# Designing a minibinder for an SCP2 domain

The target was an SCP2 domain-containing protein from Actinomycetes.

Target sequence: MNAPAAQPVTYPAAVDRLRSILTSSTLGEVGAVYAFHFTDGGEATLDGSSAAGLGYVDDDPAAHGLTPDFEVRLSREDFAKLVFGELHPMAGMATGRMKLTGSFKQAIKLDRLLKG

Starting binder sequence: MRKLKRKIIRNLKRLIDFFEKNLKNSDGEERRMIYRLLDMTREFLEEVENGDFSKRELKDRLKAFVERLKEEFA

The two are predicted to dock like this:
């Protein structure tokens, strides 16, 4: 893929990138519900439970009757870096920037999804 | 200095806990990868706990450790 010109690593840009890679064909491959808890406020859901999943929504999973399979606690800034590949999940955990709850397998699946 | 050392130790212990919990339910290549990551992390924790490092040395060693983790996970 021809990459666009370099752009700021921001939360809105990260959400745009996520929504561009989360199509009906890729949602089914996720096979999980991810909860994001932002340390600077707010919550979000990546609903990839099926191809008909909600995708990325700016709301808690419980608001949609969903139970998360994996939970990530981080700042919105670090979320953007994670989505753009500027923060590695293991680096985030080792430095205290990210807290993960759930299976190692789900962490690998999320990392693979974000790398496209 | 003491604050940085304590923070690194806390974060390494949380990482070890995450790996240990996942090791119990893993198998095959996943189990081997988790075991390697866990072993590396335990080794670094022991080094930090027993070493007498300057602030610069701790930062450099943490950076090197993070790069090793990324290589194993990638």
């Amino acid at each position: 893929m021809n990459a666009p010109a370099a752009q700021p690593v921001t939360y809105p840009a990260a959400v745009d990138r996520l929504r561009s890679i989360l199509t009906s064909s890729t949602l089914g491959e996720v096979g999980a519900v991810y909860a994001f808890h932002f340390t600077d406020g707010g919550e979000a859901t990546l609903d990839g439970s099926s191809a008909a999943g909600l995708g990325y929504v700016d709301d808690d999973p419980a608001a949609h009757g969903l139970t998360p399979d994996f939970e990530v606690r981080l700042s919105r800034e670090d979320f953007a870096k994670l989505v753009f590949g500027e923060l590695h999940p293991m680096a985030g955990m080792a430095t205290g920037r990210m807290k993960l709850t759930g299976s190692f397998k789900q962490a690998i699946k999320l990392d693979r999804l974000l790398k496209g | 200095m003491r604050k940085l050392k304590r923070k690194i130790i806390r974060n390494l212990k949380r990482l070890i806990d995450f790996f240990e919990k996942n090791l119990k339910n893993s198998d095959g290549e996943e189990r081997r990868m988790i075991y390697r990551l866990l072993d590396m992390t335990r080794e670094f924790l022991e080094e930090v706990e027993n070493g007498d490092f300057s602030k610069r040395e701790l930062k450099d060693r943490l950076k090197a450790f993070v790069e090793r983790l990324k290589e194993e996970f990638a």

All structures and outcomes here were computed by prediction, and none was measured at the bench.

## Around the target's Phe104

Design 1 combined the binder replacements Phe18Leu, Asn22Lys, Glu30Ile and Phe73Met, and was a far poorer predicted binder than the starting design, the first incumbent. All four original residues had touched the target's Phe104. Asn22 had also hydrogen-bonded to the backbone of target Gly102 and Phe104, and Glu30 had formed a salt bridge with target Lys105. The altered binder could not be placed reliably, so its contacts were unknown and no single replacement could be blamed.

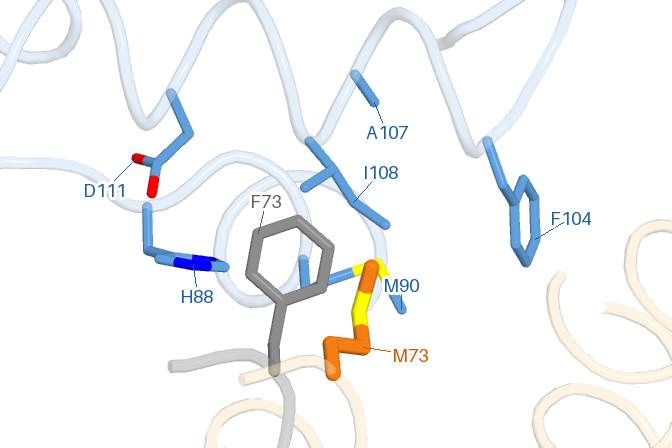
Phe73Met beside target His88, Met90, Phe104 and Ile108, with the old side chain gray, the new one orange and the target's residues blue. Dashes in these pictures mark polar contacts in a single prediction; the text follows the consensus of the predictions, so the two can differ.

In design 2, Leu37Trp and Leu62Val were together predicted to be strongly deleterious. Trp37, in the binder's helix 2, lay against target Phe104 as leucine had, while position 62 in helix 3 went from grazing target Ala94 to grazing Thr95. These similar contacts did not explain so large a drop.

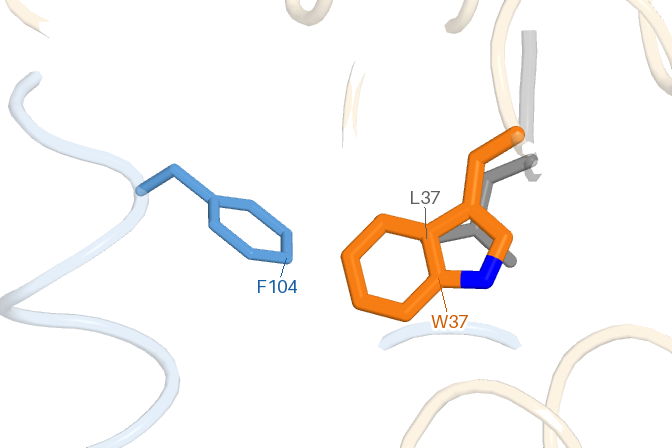
Leu37Trp beside target Phe104.

Design 3 carried Lys7Arg, Arg14Gly, Phe18Ile and Phe19Tyr, all in helix 1, and was predicted to be damaging. Neither Arg7 nor Gly14 made lasting contact with the target. Phe18 had spanned target Met93, Leu100 and Phe104, but Ile18 reached only Phe104, and Tyr19 kept target Met90 while losing Phe104. Backbone hydrogen bonds from the binder's Asn11 to target Thr95 and from Asn22 to Gly102 also disappeared, suggesting that the whole helix sat less snugly.

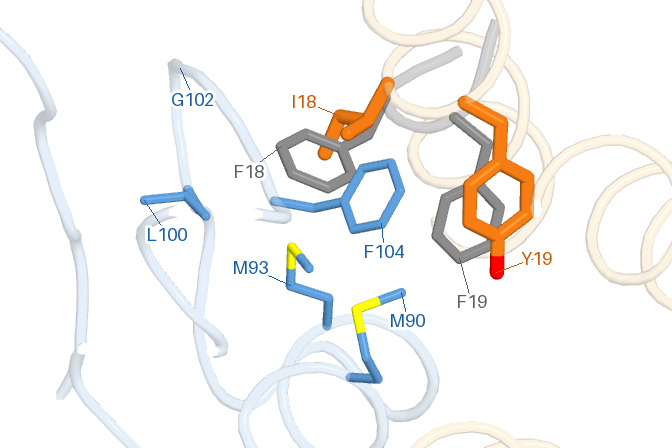
Phe18Ile and Phe19Tyr among target Met90, Met93, Leu100 and Phe104.

Arg14Lys with Phe18Leu made design 4 a poorer predicted binder than the incumbent. Lysine preserved the positive charge near target Lys99, whereas Leu18 retained only target Met93, giving up Leu100 and Phe104. The smaller side chain may have underfilled this hydrophobic patch, although the two replacements were not separated.

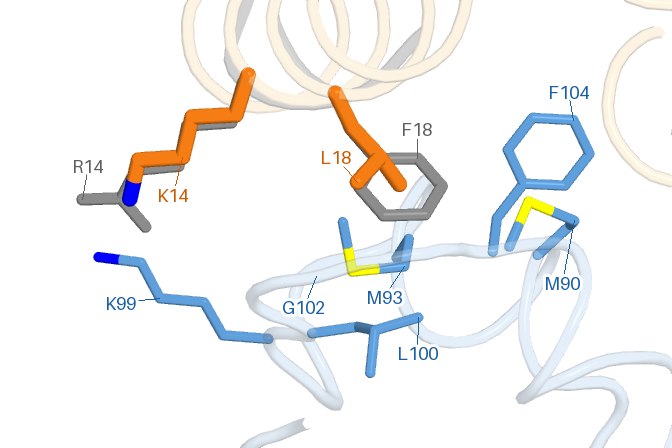
Phe18Leu and Arg14Lys near target Met93, Lys99, Leu100 and Phe104.

## Along the target's Ala91 to Gly96

Design 5 contained Val66Ile alone, which was predicted to be neutral. Valine in helix 3 had rested on target Ala91, and isoleucine, one carbon larger, reached Ala94 as well. The added contact brought no evident gain, and the incumbent stayed.

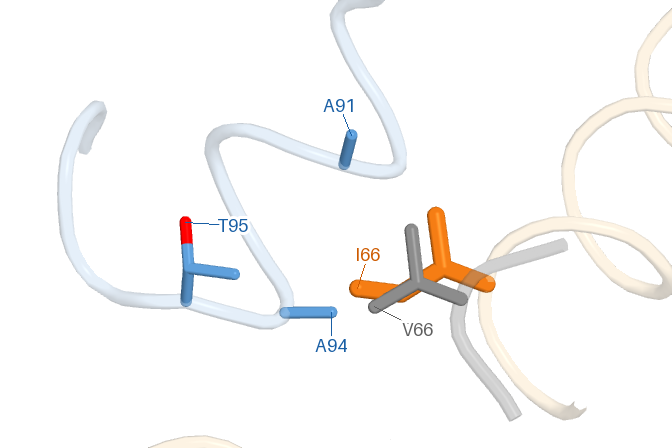
Val66Ile next to target Ala91, Ala94 and Thr95.

Asn11Arg, the sole replacement in design 6, was predicted to be deleterious. Like asparagine, arginine hydrogen-bonded from helix 1 to the backbone of target Thr95, and it also lay along Ala94, Thr95 and Gly96. The contacts thus offered no explanation, though immobilizing a long, charged side chain can cost more than its packing returns.

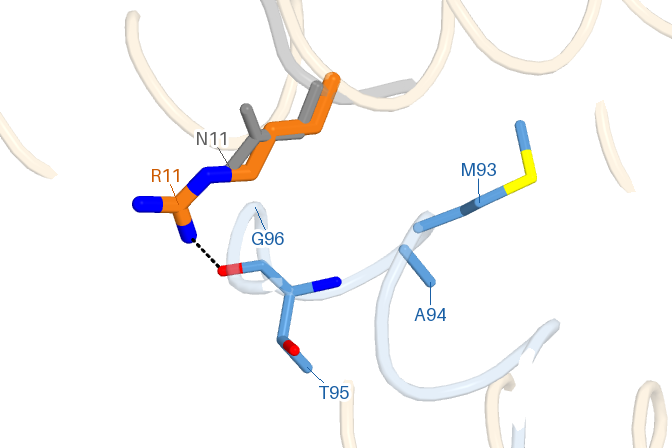
Asn11Arg alongside target Ala94, Thr95 and Gly96.

## The binder's helices 2 and 3

Design 7 paired Glu30Tyr with Leu37Asp and proved a poorer predicted binder. Tyr30 still touched target Phe104 and Lys105 and added Ile108, but could not form the salt bridge. Asp37 lost leucine's contact with Phe104, as might be expected of a short, charged group facing a nonpolar ring. Either loss could have outweighed the new packing, which included binder Phe18 on target Met90 and binder Phe65 on target Ala94.

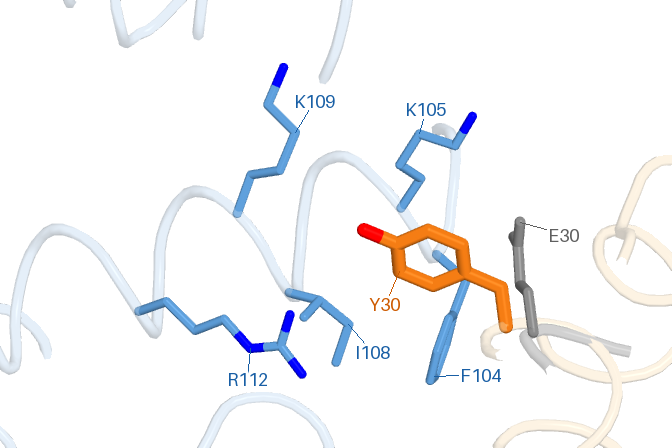
Glu30Tyr near target Phe104, Lys105 and Ile108.

Design 8 brought together Met1Ser, Met33Leu, Val66Ile and Phe73Trp, a combination predicted to be beneficial. Position 1 stayed clear of the target, Leu33 took over methionine's contact with target Phe104, and Ile66 again reached Ala94. Near the end of helix 3, Trp73 kept phenylalanine's contacts with target His88, Met90, Phe104, Ala107, Ile108 and Asp111, adding Pro89 and a hydrogen bond to Asp111. Tryptophan's broad ring and NH donor plausibly suited this nonpolar surface with an acidic edge, but its contribution was not isolated. All four replacements passed into the new incumbent.

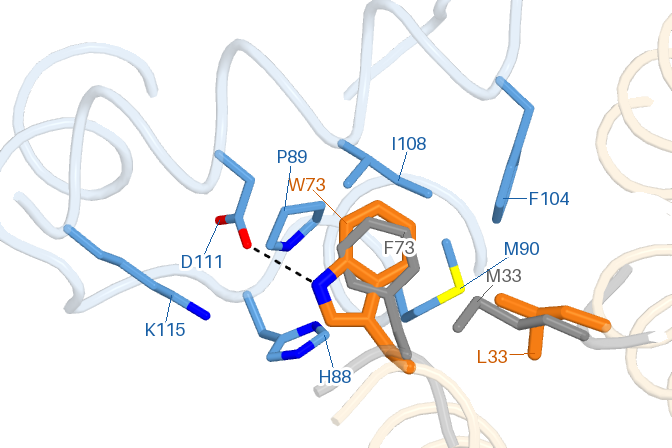
Phe73Trp and Met33Leu with target His88, Pro89, Met90, Phe104, Ile108 and Asp111.

With Asn22His, Leu62Gln, Leu69Ile and Lys70Pro, design 9 was predicted to be severely damaging. His22 held the hydrogen bond to target Gly102 but lost the one to Phe104. Gln62 remained peripheral, and Ile69 extended from target Met90 to His88 and Ala91. Pro70 only brushed target His88, against which lysine had packed. Proline lacks the backbone NH that a helix needs, so distortion of helix 3 was one possible cause, and the missing bond at position 22 another.

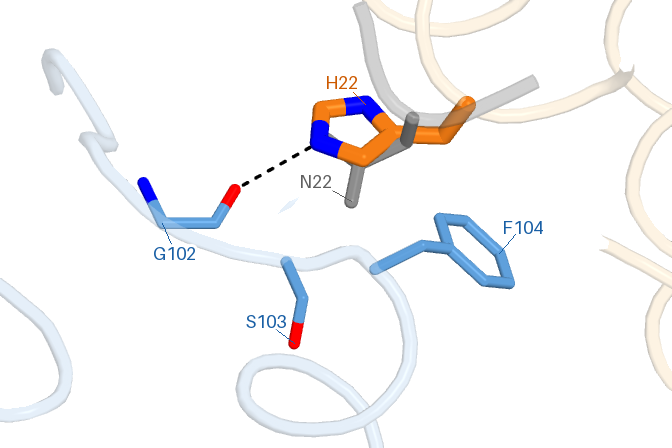
Asn22His beside target Gly102, Ser103 and Phe104.

## Helix 1 and the target's Lys99–Leu100 strand

Design 10 introduced Arg14Asn, which was predicted to be tolerated, with no clear gain or loss. Arginine had leaned on target Lys99, while asparagine made no persistent contact. Losing that packing may have been offset by separating two positive charges, or neither mattered much. The incumbent kept Arg14.

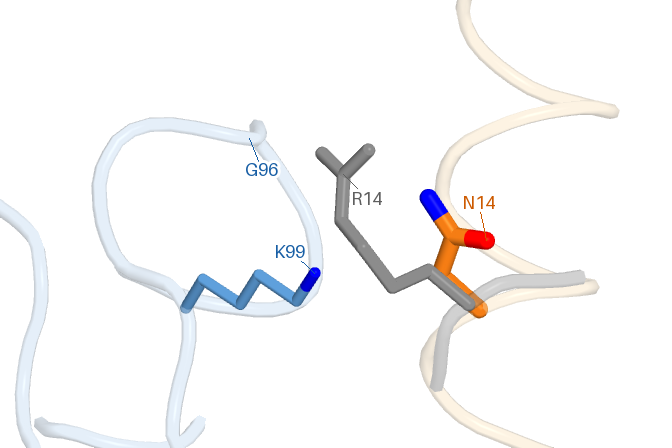
Arg14Asn near target Gly96 and Lys99.

In design 11, Phe18Trp was predicted to be advantageous. Tryptophan preserved the packing on target Met93, Leu100 and Phe104, reached Ala107, and hydrogen-bonded to the backbone of Gly102. The binder's Glu30 stopped packing on target Lys105 but kept the salt bridge. Because the replacement stood alone, it earned the credit, probably by filling the patch more fully while supplying a donor for the neighboring loop. This also fitted the poorer results of designs with leucine or isoleucine here. Design 11 became the incumbent.

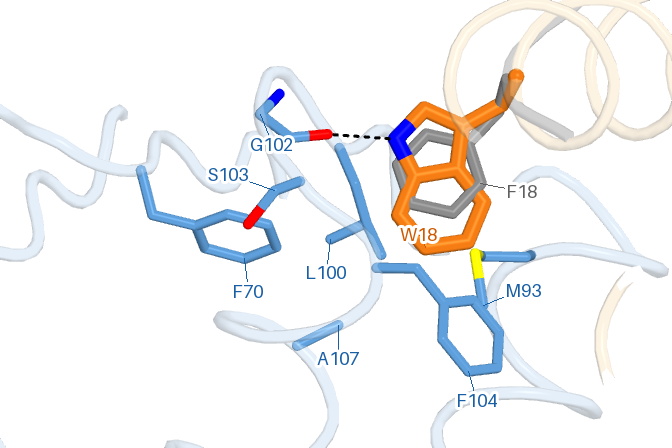
Phe18Trp among target Met93, Leu100, Gly102, Phe104 and Ala107.

## Around the target's Met90 and Met93

Leu69Gln and Trp73Val, combined in design 12, were predicted to be deleterious. Gln69 still touched target Met90, although with a more polar side chain. Val73 merely skimmed target Met90 and Ile108, surrendering tryptophan's wide footprint and its hydrogen bond to Asp111. That loss seemed the likelier cause, but glutamine could have contributed.

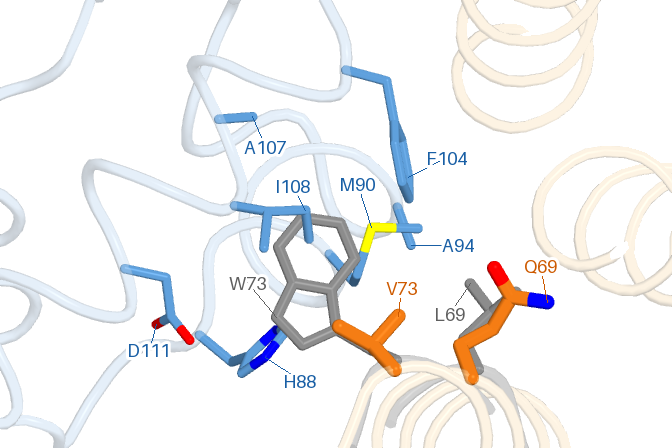
Trp73Val and Leu69Gln facing target His88, Met90, Ile108 and Asp111.

Design 13, with Leu15His and Glu30Gln, was a much poorer predicted binder. Leu15 in helix 1 had covered target Met93 and Ala94, whereas the more polar histidine touched only Met93. Gln30 packed on target Phe104 and Lys105 but lacked the charge for a salt bridge. The binder's Phe19 also lost target Met90, while Trp18 gained target Phe70. Weaker hydrophobic and electrostatic matching may both have counted.

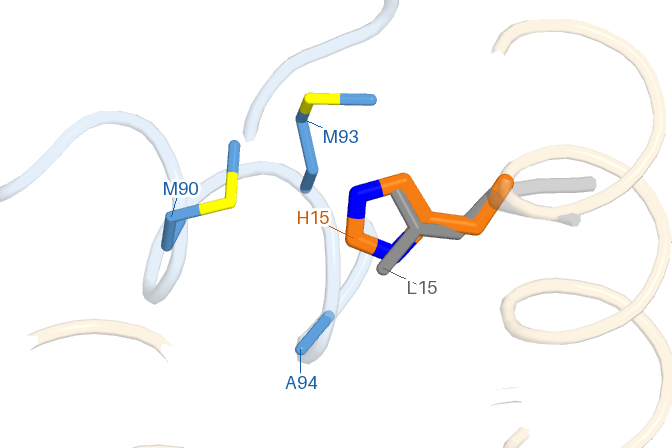
Leu15His near target Met90, Met93 and Ala94.

The Lys70Met replacement of design 14 was predicted to be neutral and was not carried forward. Methionine rested against target His88 just as lysine had, suggesting that a flexible side chain sufficed at this point in helix 3, with or without a charge.

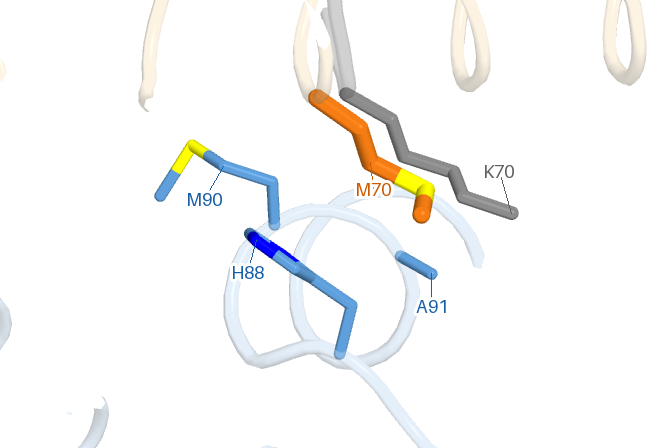
Lys70Met beside target His88, Met90 and Ala91.

## The target's Gly102 loop and its neighbors

Design 15 joined Asn22Leu to Glu30Asp, and the pair was predicted to be highly damaging. Leu22 still lay against target Ser103 and Phe104, but its side chain could form neither of asparagine's backbone hydrogen bonds. Asp30 kept the negative charge yet lost the salt bridge to target Lys105, perhaps because it was too short. The binder's Trp18 also lost target Gly102 and Phe104, and Phe19 lost Met90, suggesting that these polar contacts helped position the nearby rings.

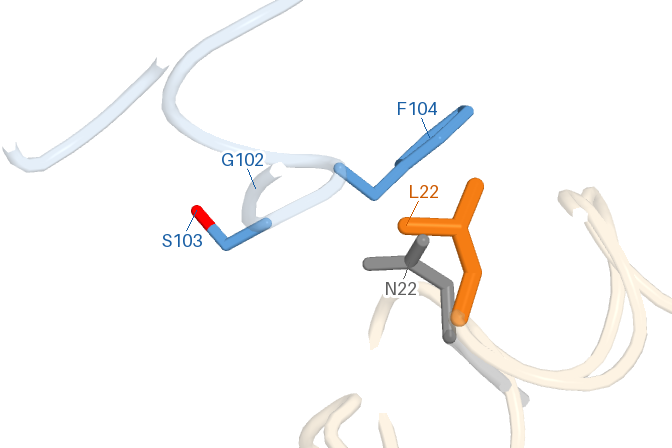
Asn22Leu beside target Gly102, Ser103 and Phe104.

Design 16 made the Arg14Asn replacement with Trp18 now present, and its predicted effect was neutral. Both the packing on target Lys99 and the like-charge pairing vanished, while binder Trp18 picked up target Phe70. Position 14 again appeared to contribute little overall, and the incumbent stood.

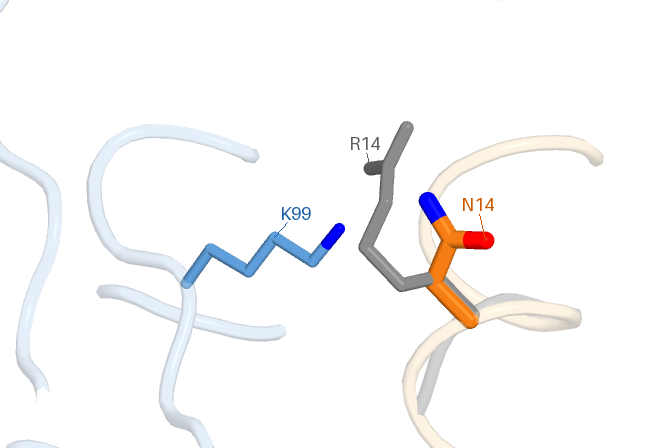
Arg14Asn near target Lys99.

Leu15Met with Ala74Ser made design 17 a better predicted binder, and it became the incumbent. Met15 covered target Met93 and Ala94, as leucine had, and the terminal residue 74 stayed off the target. The binder's Asn11 moved its backbone hydrogen bond from target Thr95 to Ala94 and packed there, while Trp18 reached target Phe70. Flexible methionine may have let helix 1 settle more closely, though an effect of serine could not be excluded.

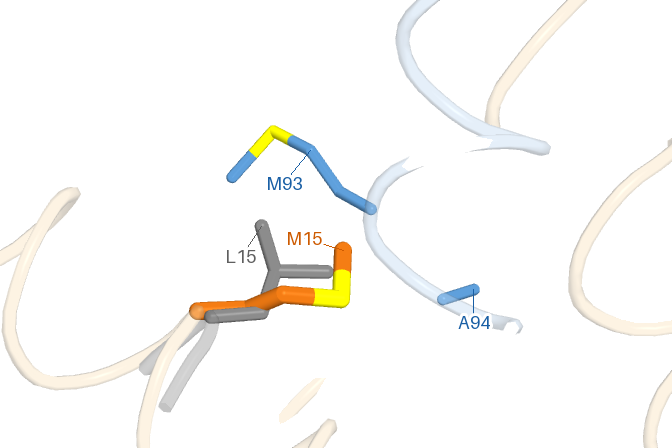
Leu15Met against target Met93 and Ala94.

## What the target wants from a binder

Design 17 was the best overall, a far better predicted binder than the start, with a confidently modelled interface. It carried Met1Ser, Leu15Met, Phe18Trp, Met33Leu, Val66Ile, Phe73Trp and Ala74Ser.

Its sequence: SRKLKRKIIRNLKRMIDWFEKNLKNSDGEERRLIYRLLDMTREFLEEVENGDFSKRELKDRLKAFIERLKEEWS

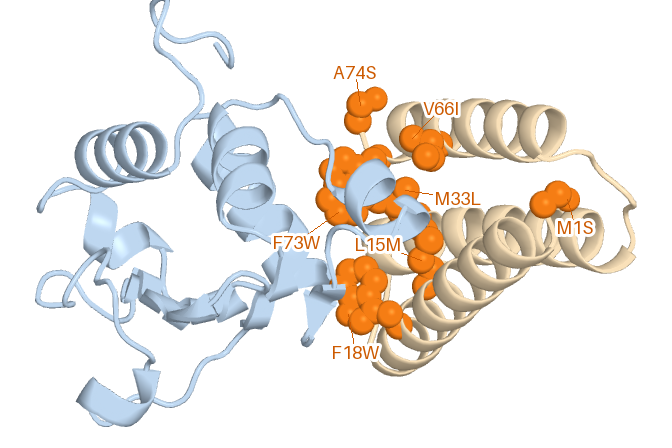
The whole final complex, with the target pale blue, the binder pale orange and side chains that differ from the start as orange spheres.

The predictions favored tryptophan at binder positions 18 and 73, each covering nonpolar surface and making a hydrogen bond, to target Gly102 and Asp111 respectively. Only Trp18 was shown to help on its own. Around them, the preferred design kept hydrophobic side chains: Phe19, Leu33, Ile34 and Leu37 on target Phe104, Met15 and Ile66 along Ala91 to Ala94, and Leu69 on Met90.

Among the binder's polar residues, the predictions favored Asn11 and Asn22 for bonding to the target's backbone, and Glu30 for reaching target Lys105. Every design that changed position 22 or 30 fared worse, though always with other replacements present. Positions 14 and 70 were more forgiving, accepting asparagine and methionine respectively.

Arginine at position 11 was disfavored on its own. Combined replacements also argued, less directly, against smaller side chains at 18 or 73, polar ones at 15 or 69, aspartate or tryptophan at 37, and proline within helix 3.